# Reshaping a nanobody against a DUF6950 protein

The surface our nanobody covers is mostly loops, with a little strand at the edges, and it mixes acidic side chains with hydrophobic ones. It belongs to a DUF6950 domain-containing protein from Enterobacteriaceae. Every structure and binding effect here comes from computation, and none is an experimental result.

The target: MFKKQAQLTDYINSLIGKPLQYGIVDCNIATLKVVDILFDTDYHDKIFQKYTDAKSGYALAKKEIGYTNAVDFLKKYYQETDIPSDGGLTIKKIKAGRLNEYHIGIVYSGFVLALKDGVFQMVPLFDTEYDLLLGVK

The starting nanobody: QVQLQESGGGLVQAGGSLRLSCAASGTTISTYSWGWYRQAPGKQREWVAGIDKGGNTKYADFVKGRFTISRDNAKNTVFLQMNSLKPEDTAVYYCNRLGRRRSERLEPWGKGTQVTVSS

Structure prediction before any mutation:
Amino acid sequence: MFKKQAQLTDYINSLIGKPLQYGIVDCNIATLKVVDILFDTDYHDKIFQKYTDAKSGYALAKKEIGYTNAVDFLKKYYQETDIPSDGGLTIKKIKAGRLNEYHIGIVYSGFVLALKDGVFQMVPLFDTEYDLLLGVK
Amino acid sequence: QVQLQESGGGLVQAGGSLRLSCAASGTTISTYSWGWYRQAPGKQREWVAGIDKGGNTKYADFVKGRFTISRDNAKNTVFLQMNSLKPEDTAVYYCNRLGRRRSERLEPWGKGTQVTVSS
Repeated sequence: MFKKQAQLTDYINSLIGKPLQYGIVDCNIATLKVVDILFDTDYHDKIFQKYTDAKSGYALAKKEIGYTNAVDFLKKYYQETDIPSDGGLTIKKIKAGRLNEYHIGIVYSGFVLALKDGVFQMVPLFDTEYDLLLGVK
Repeated sequence: QVQLQESGGGLVQAGGSLRLSCAASGTTISTYSWGWYRQAPGKQREWVAGIDKGGNTKYADFVKGRFTISRDNAKNTVFLQMNSLKPEDTAVYYCNRLGRRRSERLEPWGKGTQVTVSS
């Protein structure tokens, strides 16, 4: 039986250095995969490889899994915290036009896996701006 | 004008123990969450342990139950008890405030305290 920590580590490592590719390697896909690993859900496969841009991805996630507000959805599994821990999430609210958008990073080993310059990179946590830090309950 | 003074480091053989202290001035430690970080030569600074206002603690996976973070509010001091030390624990150790926003973390960092674990 694989430990959830090992699955999380393997998945995070698989993303490092990958460029943004909507529906395959993006913040929503990565976040939902982390939720699936940690909480034994099946959200990732409902949208994986089924959209090619941000707008259609949002619409599909809303339709298939009820992912209308990312923070409200994630708080079903996470709680607000000051303490970073593996599998936690950084949330930065992006004021972009008509939609509430969130830049989501995945906390791992004192770093945050996040898109930077179009590529998933590990950024030291203390160099990361966020509005909210979420941790596993 | 918050200042942090890390201390308690030194040279120790593998398997040994050290207790690090983080004395704070200009702030009351009980009103914030606190963490320990470490930086080995040529590496980026990495998080080690944290304690929140309610006393809940969390640790990086590499700690594996060997370290314990604690605080003494009367002494305005945060501690890191380090047991079963390994050569890979060799680093400069720093403390800082934790929080939801980067601005809640202190800059500049303290000078840190050197921990050297010999094989």

Numbering runs sequentially along each chain, not by an antibody scheme. At the start, the binder's S33, W47, D52 and K58 gather around the target loop carrying D82, I83 and P84. The binder's CDR3 runs along the target from F126 to D131. Every swap is in the binder, and each round builds on the running best.

## R100Y + E107Y

This pair of CDR3 swaps is predicted to boost binding. R100 gives up salt bridges to the target's E80 and D82. In its place, Y100 lies against the target's F126 and hydrogen-bonds to the backbone of L125 and F126. Position 107 has no lasting contact before or after. The pose shifts, bringing the binder's Y37 onto F126 as well, so covering that aromatic ring may be the benefit. Both swaps carry forward.

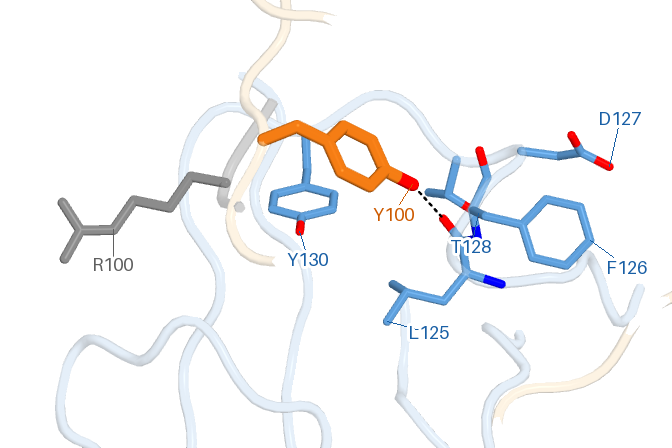
R100Y near the target's L125, F126 and Y130, with the old side chain gray, the new one orange and target residues blue. Dashes in these pictures mark polar contacts in a single prediction; only those that persist from model to model count as bonds in the text.

## I51T + L98R

Computed binding goes down sharply. I51 in CDR2 only grazes the target's I83, and L98 in CDR3 grazes D82 and I83. The variant has no reliable placement, so we cannot read its contacts. Both swaps trade hydrophobic side chains for polar ones, which may suit I83 poorly or disturb the nanobody itself.

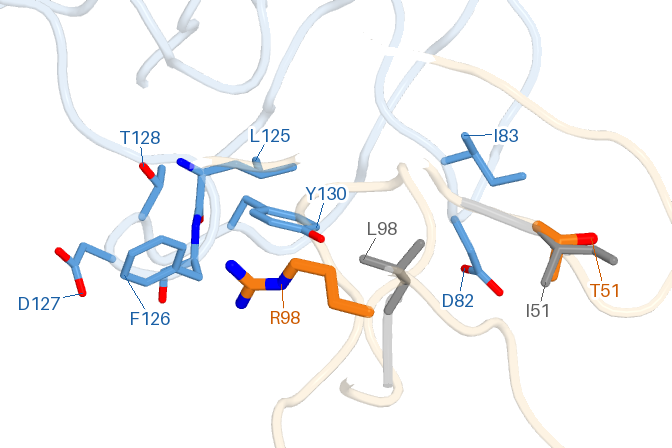
L98R and I51T, with the target's D82, I83 and F126.

## S33T + R101H

These swaps are expected to hurt badly. In the running best, S33 in CDR1 hydrogen-bonds to the target's D82, while R101 forms a salt bridge with D82 and reaches D131. Threonine adds a branch, and histidine is shorter than arginine and mostly neutral. Either could upset the grip on D82, but the model finds no dependable pose to inspect.

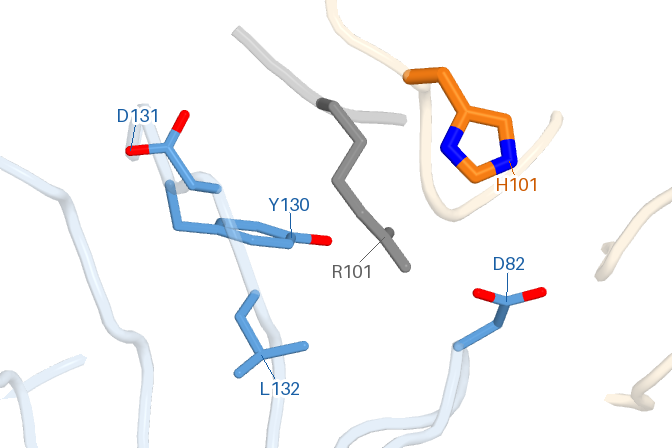
R101H, with the target's D82 and D131.

## K58L + R102K

The pair is predicted to diminish binding greatly. K58 in CDR2 rests on the target's I83 and S85. R102 pairs with the target's D131 and hydrogen-bonds to the backbone of K93, though it sits near the like-charged K92. Lysine keeps the charge at 102 and leucine removes it at 58, but with the pose uncertain we cannot assign the loss.

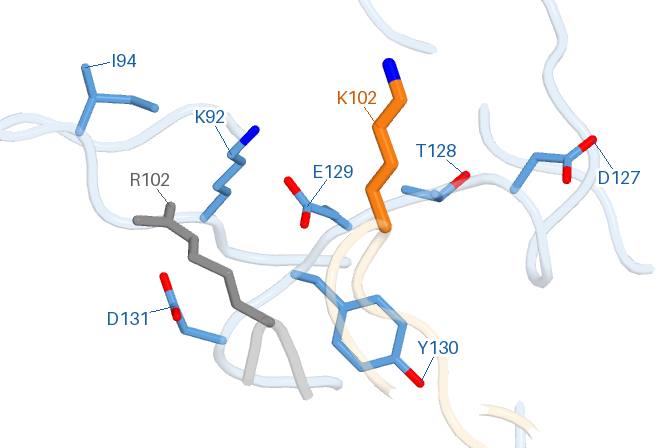
R102K, with the target's K92, Y130 and D131.

## G50Y + R102L

Here computed binding falls a long way, and no convincing pose emerges. G50 in CDR2 just brushes the target's I83, so a tyrosine ring may not fit there. Leucine at 102 also cannot make the salt bridge to the target's D131.

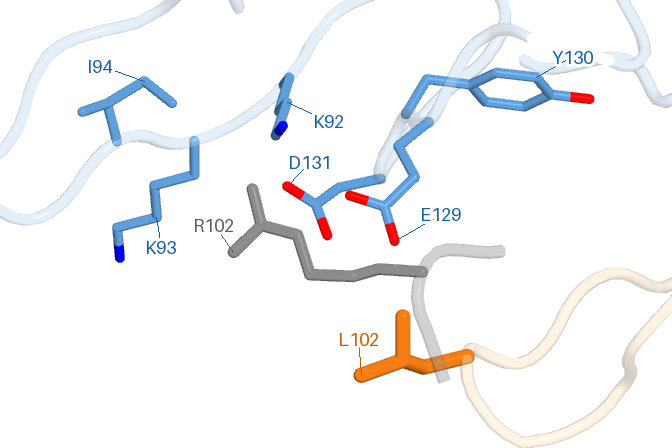
R102L, with the target's K92, K93 and D131.

## K53L + L98S + G99Y + Y100F

This set is predicted to be very harmful. K53, L98 and G99 all sit at the fringe of the target's D82. Phenylalanine at 100 keeps the ring but lacks the hydroxyl that probably bonds to the target backbone, and tyrosine at 99 could crowd or stiffen CDR3. The variant cannot be placed reliably, so these remain guesses.

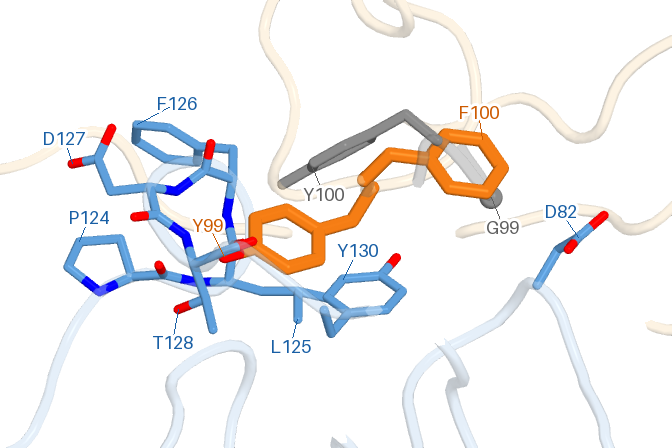
Y100F and G99Y, with the target's D82, L125, F126 and Y130.

## S33N + D52E + N56P + R101G

We see another steep drop in computed binding. S33 and R101, both partners of the target's D82, are replaced together. In CDR2, D52 lengthens where it meets the target's I83, and a proline constrains the backbone nearby. No trustworthy pose tells us which swap matters.

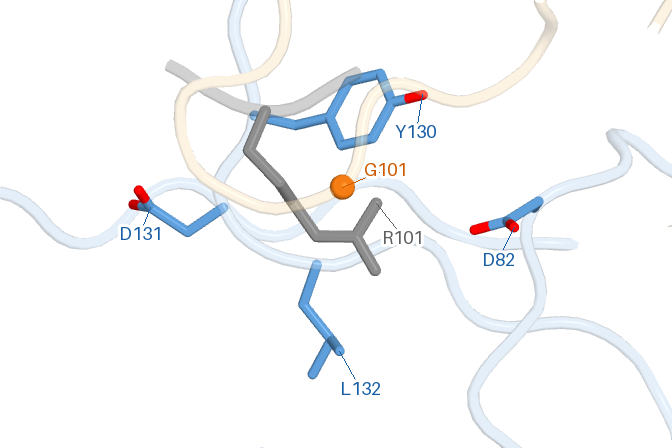
R101G, with the target's D82 and D131.

## Y100H + R102W

These are expected to hurt a great deal, and they leave the pose unresolved. Histidine probably cannot span the tyrosine's reach to the backbone of the target's L125 and F126. Tryptophan replaces the charge that pairs with the target's D131 with a bulky neutral ring.

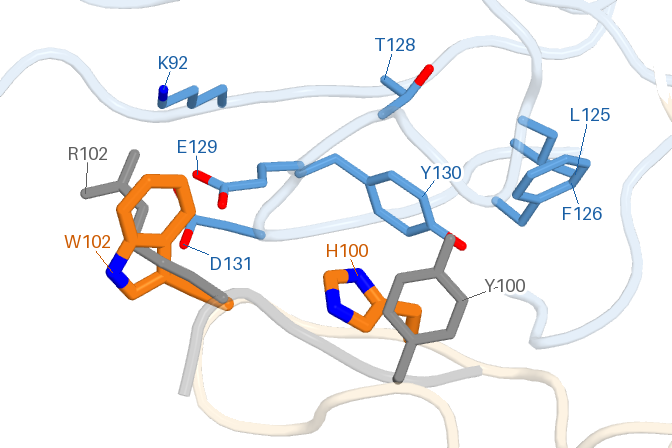
R102W and Y100H, with the target's F126, Y130 and D131.

## G54D + Y100R + E104A + L106G

This combination is predicted to diminish binding. R100 leaves the target's F126 for a salt bridge with D82, while the binder's R101 loses its own bridge to D82. G106 gives up the leucine's contact with F126, and positions 54 and 104 stay off the target. The design seems to uncover F126 while merely exchanging arginines at D82. The running best still comes from the first round.

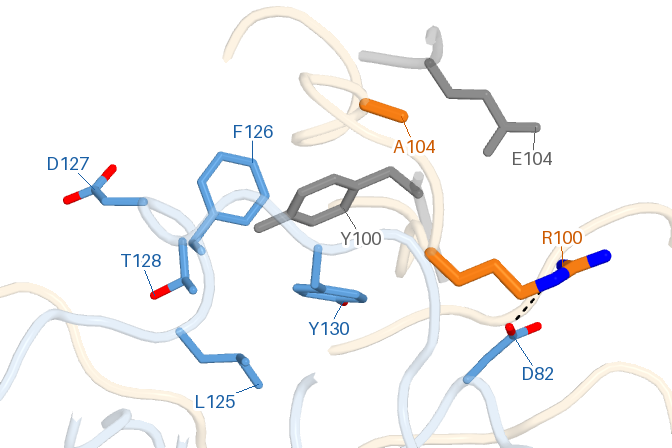
Y100R and E104A, with the target's D82 and F126.

## K53R + K58N + Y100R + R102F

Computed binding goes up. R53 forms a salt bridge with the target's D82, which the lysine hardly reached. N58 stays on I83 and adds a hydrogen bond to the backbone of P84. R100 bridges to E80 and D82 and pairs its backbone with L132 and L133. F102 drops the arginine's bridge to D131, but leaves the like-charged K92 and lies on T128 and E129.

The pose shifts, and the binder's N96 meets the target's F126. Y100R also appears in the previous round, so its value probably depends on its company. All four swaps carry forward, with no single one earning the credit.

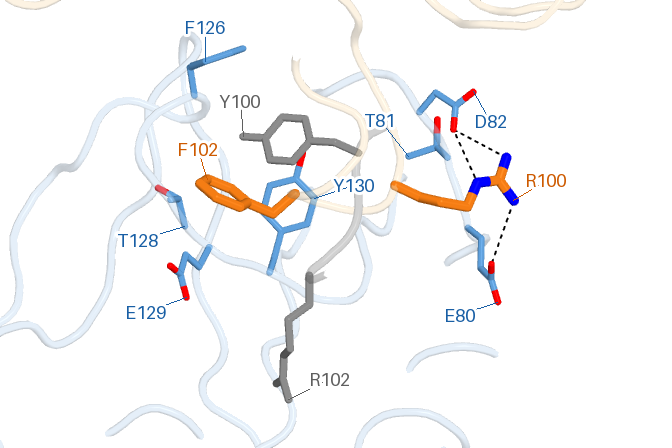
Y100R and R102F, with the target's E80, D82, T128 and E129.

## N96F + F102A

The prediction is that these CDR3 swaps are strongly harmful. F96 touches the target's F126 just as the asparagine does, but the binder's W109 loses that contact. A102 only skims the target's E129 and Y130, without the former packing or backbone pairing. A methyl group is probably too small to stand in for the ring, though F96 may share the blame.

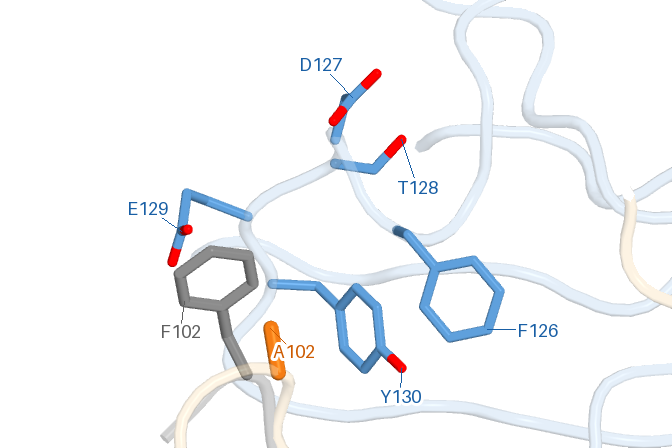
F102A, with the target's T128, E129 and Y130.

## N56D + R100Y

This pair is expected to hurt severely, and the model settles on no pose. Tyrosine cannot keep R100's salt bridges to the target's E80 and D82, and D56 brings negative charge near I83 on that already acidic loop. R100Y belongs to a predicted gain in the first round, so the surrounding residues appear to matter.

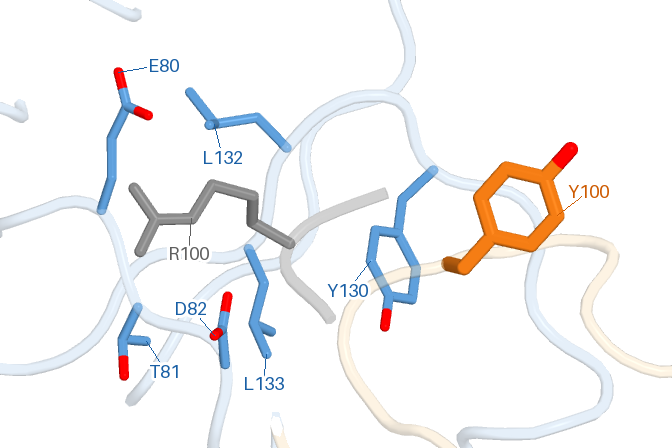
R100Y, with the target's E80, D82, L132 and L133.

## T31S + L106V

These conservative swaps are predicted to be helpful. Position 31 in CDR1 has no persistent target contact either way, and V106 in CDR3 loses the leucine's faint touch on the target's F126. Elsewhere, the binder's W47 and L98 close onto I83, and its D61 no longer sits near the target's like-charged D86. The swapped residues' own contacts do not explain the gain, so it may be indirect. This becomes the running best.

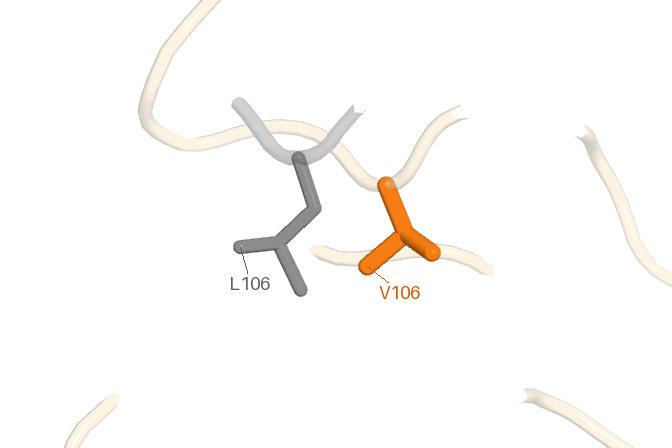
L106V, with no target residue near enough to draw.

## S33Y + G50I

Computed binding drops heavily. Small residues beside the target's D82 and I83 become large ones, and S33's hydrogen bond to D82 is put at risk. Crowding is a plausible cause, although there is no reliable pose to confirm it.

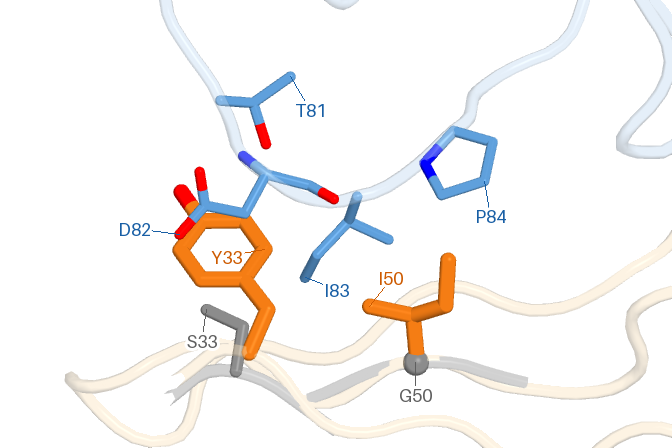
S33Y and G50I, with the target's D82, I83 and P84.

## I51L + R97M + R101Y + F102V

Together these are predicted to diminish binding substantially. Positions 51, 97 and 101 have marginal contacts at most, before and after. The clearest change is at 102, where F102 covers the target's D127, T128 and E129 but valine only brushes Y130. The binder's R100 also loses its backbone pairing with Y130, and W47 leaves I83. As with alanine, a smaller residue may fail to seat CDR3.

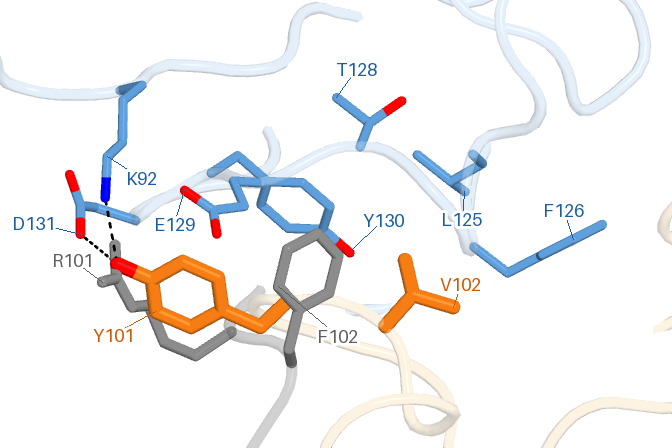
F102V and R101Y, with the target's T128, E129, Y130 and D131.

## N96G + Y107R

This pair is predicted to be highly harmful. In the running best, both N96 and Y107 rest on the target's F126, and neither replacement holds a contact. The binder's R45 moves onto F126, but W47 and L98 leave I83, and R100 loses its backbone pairing with Y130. Opening the enclosure around F126 seems to loosen the wider interface.

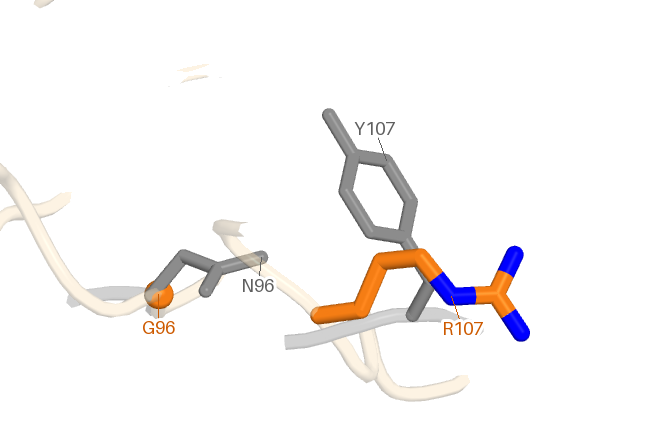
Y107R and N96G, with no target residue near enough to draw.

## What this target wants

The best design overall comes from the T31S + L106V round. It carries T31S + K53R + K58N + R102F + L106V + E107Y, with arginine restored at 100. Its modelled interface is confident, and its predicted binding is far better than that of the start.

The final nanobody: QVQLQESGGGLVQAGGSLRLSCAASGTTISSYSWGWYRQAPGKQREWVAGIDRGGNTNYADFVKGRFTISRDNAKNTVFLQMNSLKPEDTAVYYCNRLGRRFSERVYPWGKGTQVTVSS

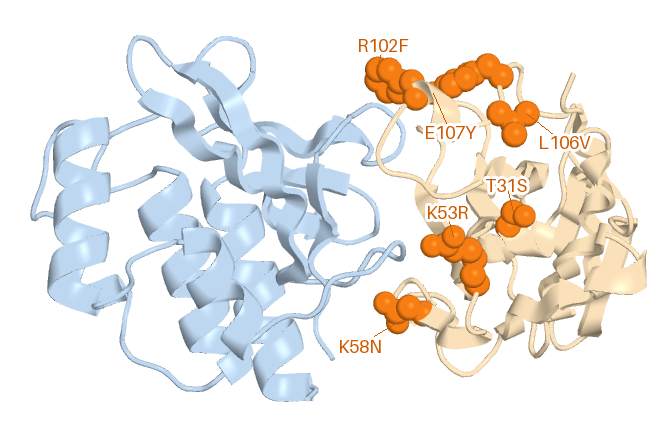
The final complex, with the target pale blue, the binder pale orange and side chains that differ from the start as orange spheres.

The predictions favor covering the target's hydrophobic side chains, largely with aromatic and aliphatic ones. The target's F126 is enclosed by the binder's Y37, N96, R105, Y107 and W109, and its I83 by W47, D52 and L98. Alongside, a small hydrogen-bonding S33 meets the target's D82, and N58 bonds to the backbone of P84.

They also favor a CDR3 that bonds to the target's backbone from F126 to D131 through G99, R100, F102 and R105, with the ring of F102 across D127 to E129. Salt bridges appear less dependable, since those made earlier by R53 and R100 are not among the final contacts.

The predictions argue against bulk at binder positions 33 and 50, small residues at 102, and removing side chains that cover the target's F126. Because the swaps always come in groups, these preferences are inferences, and they may change with the pose.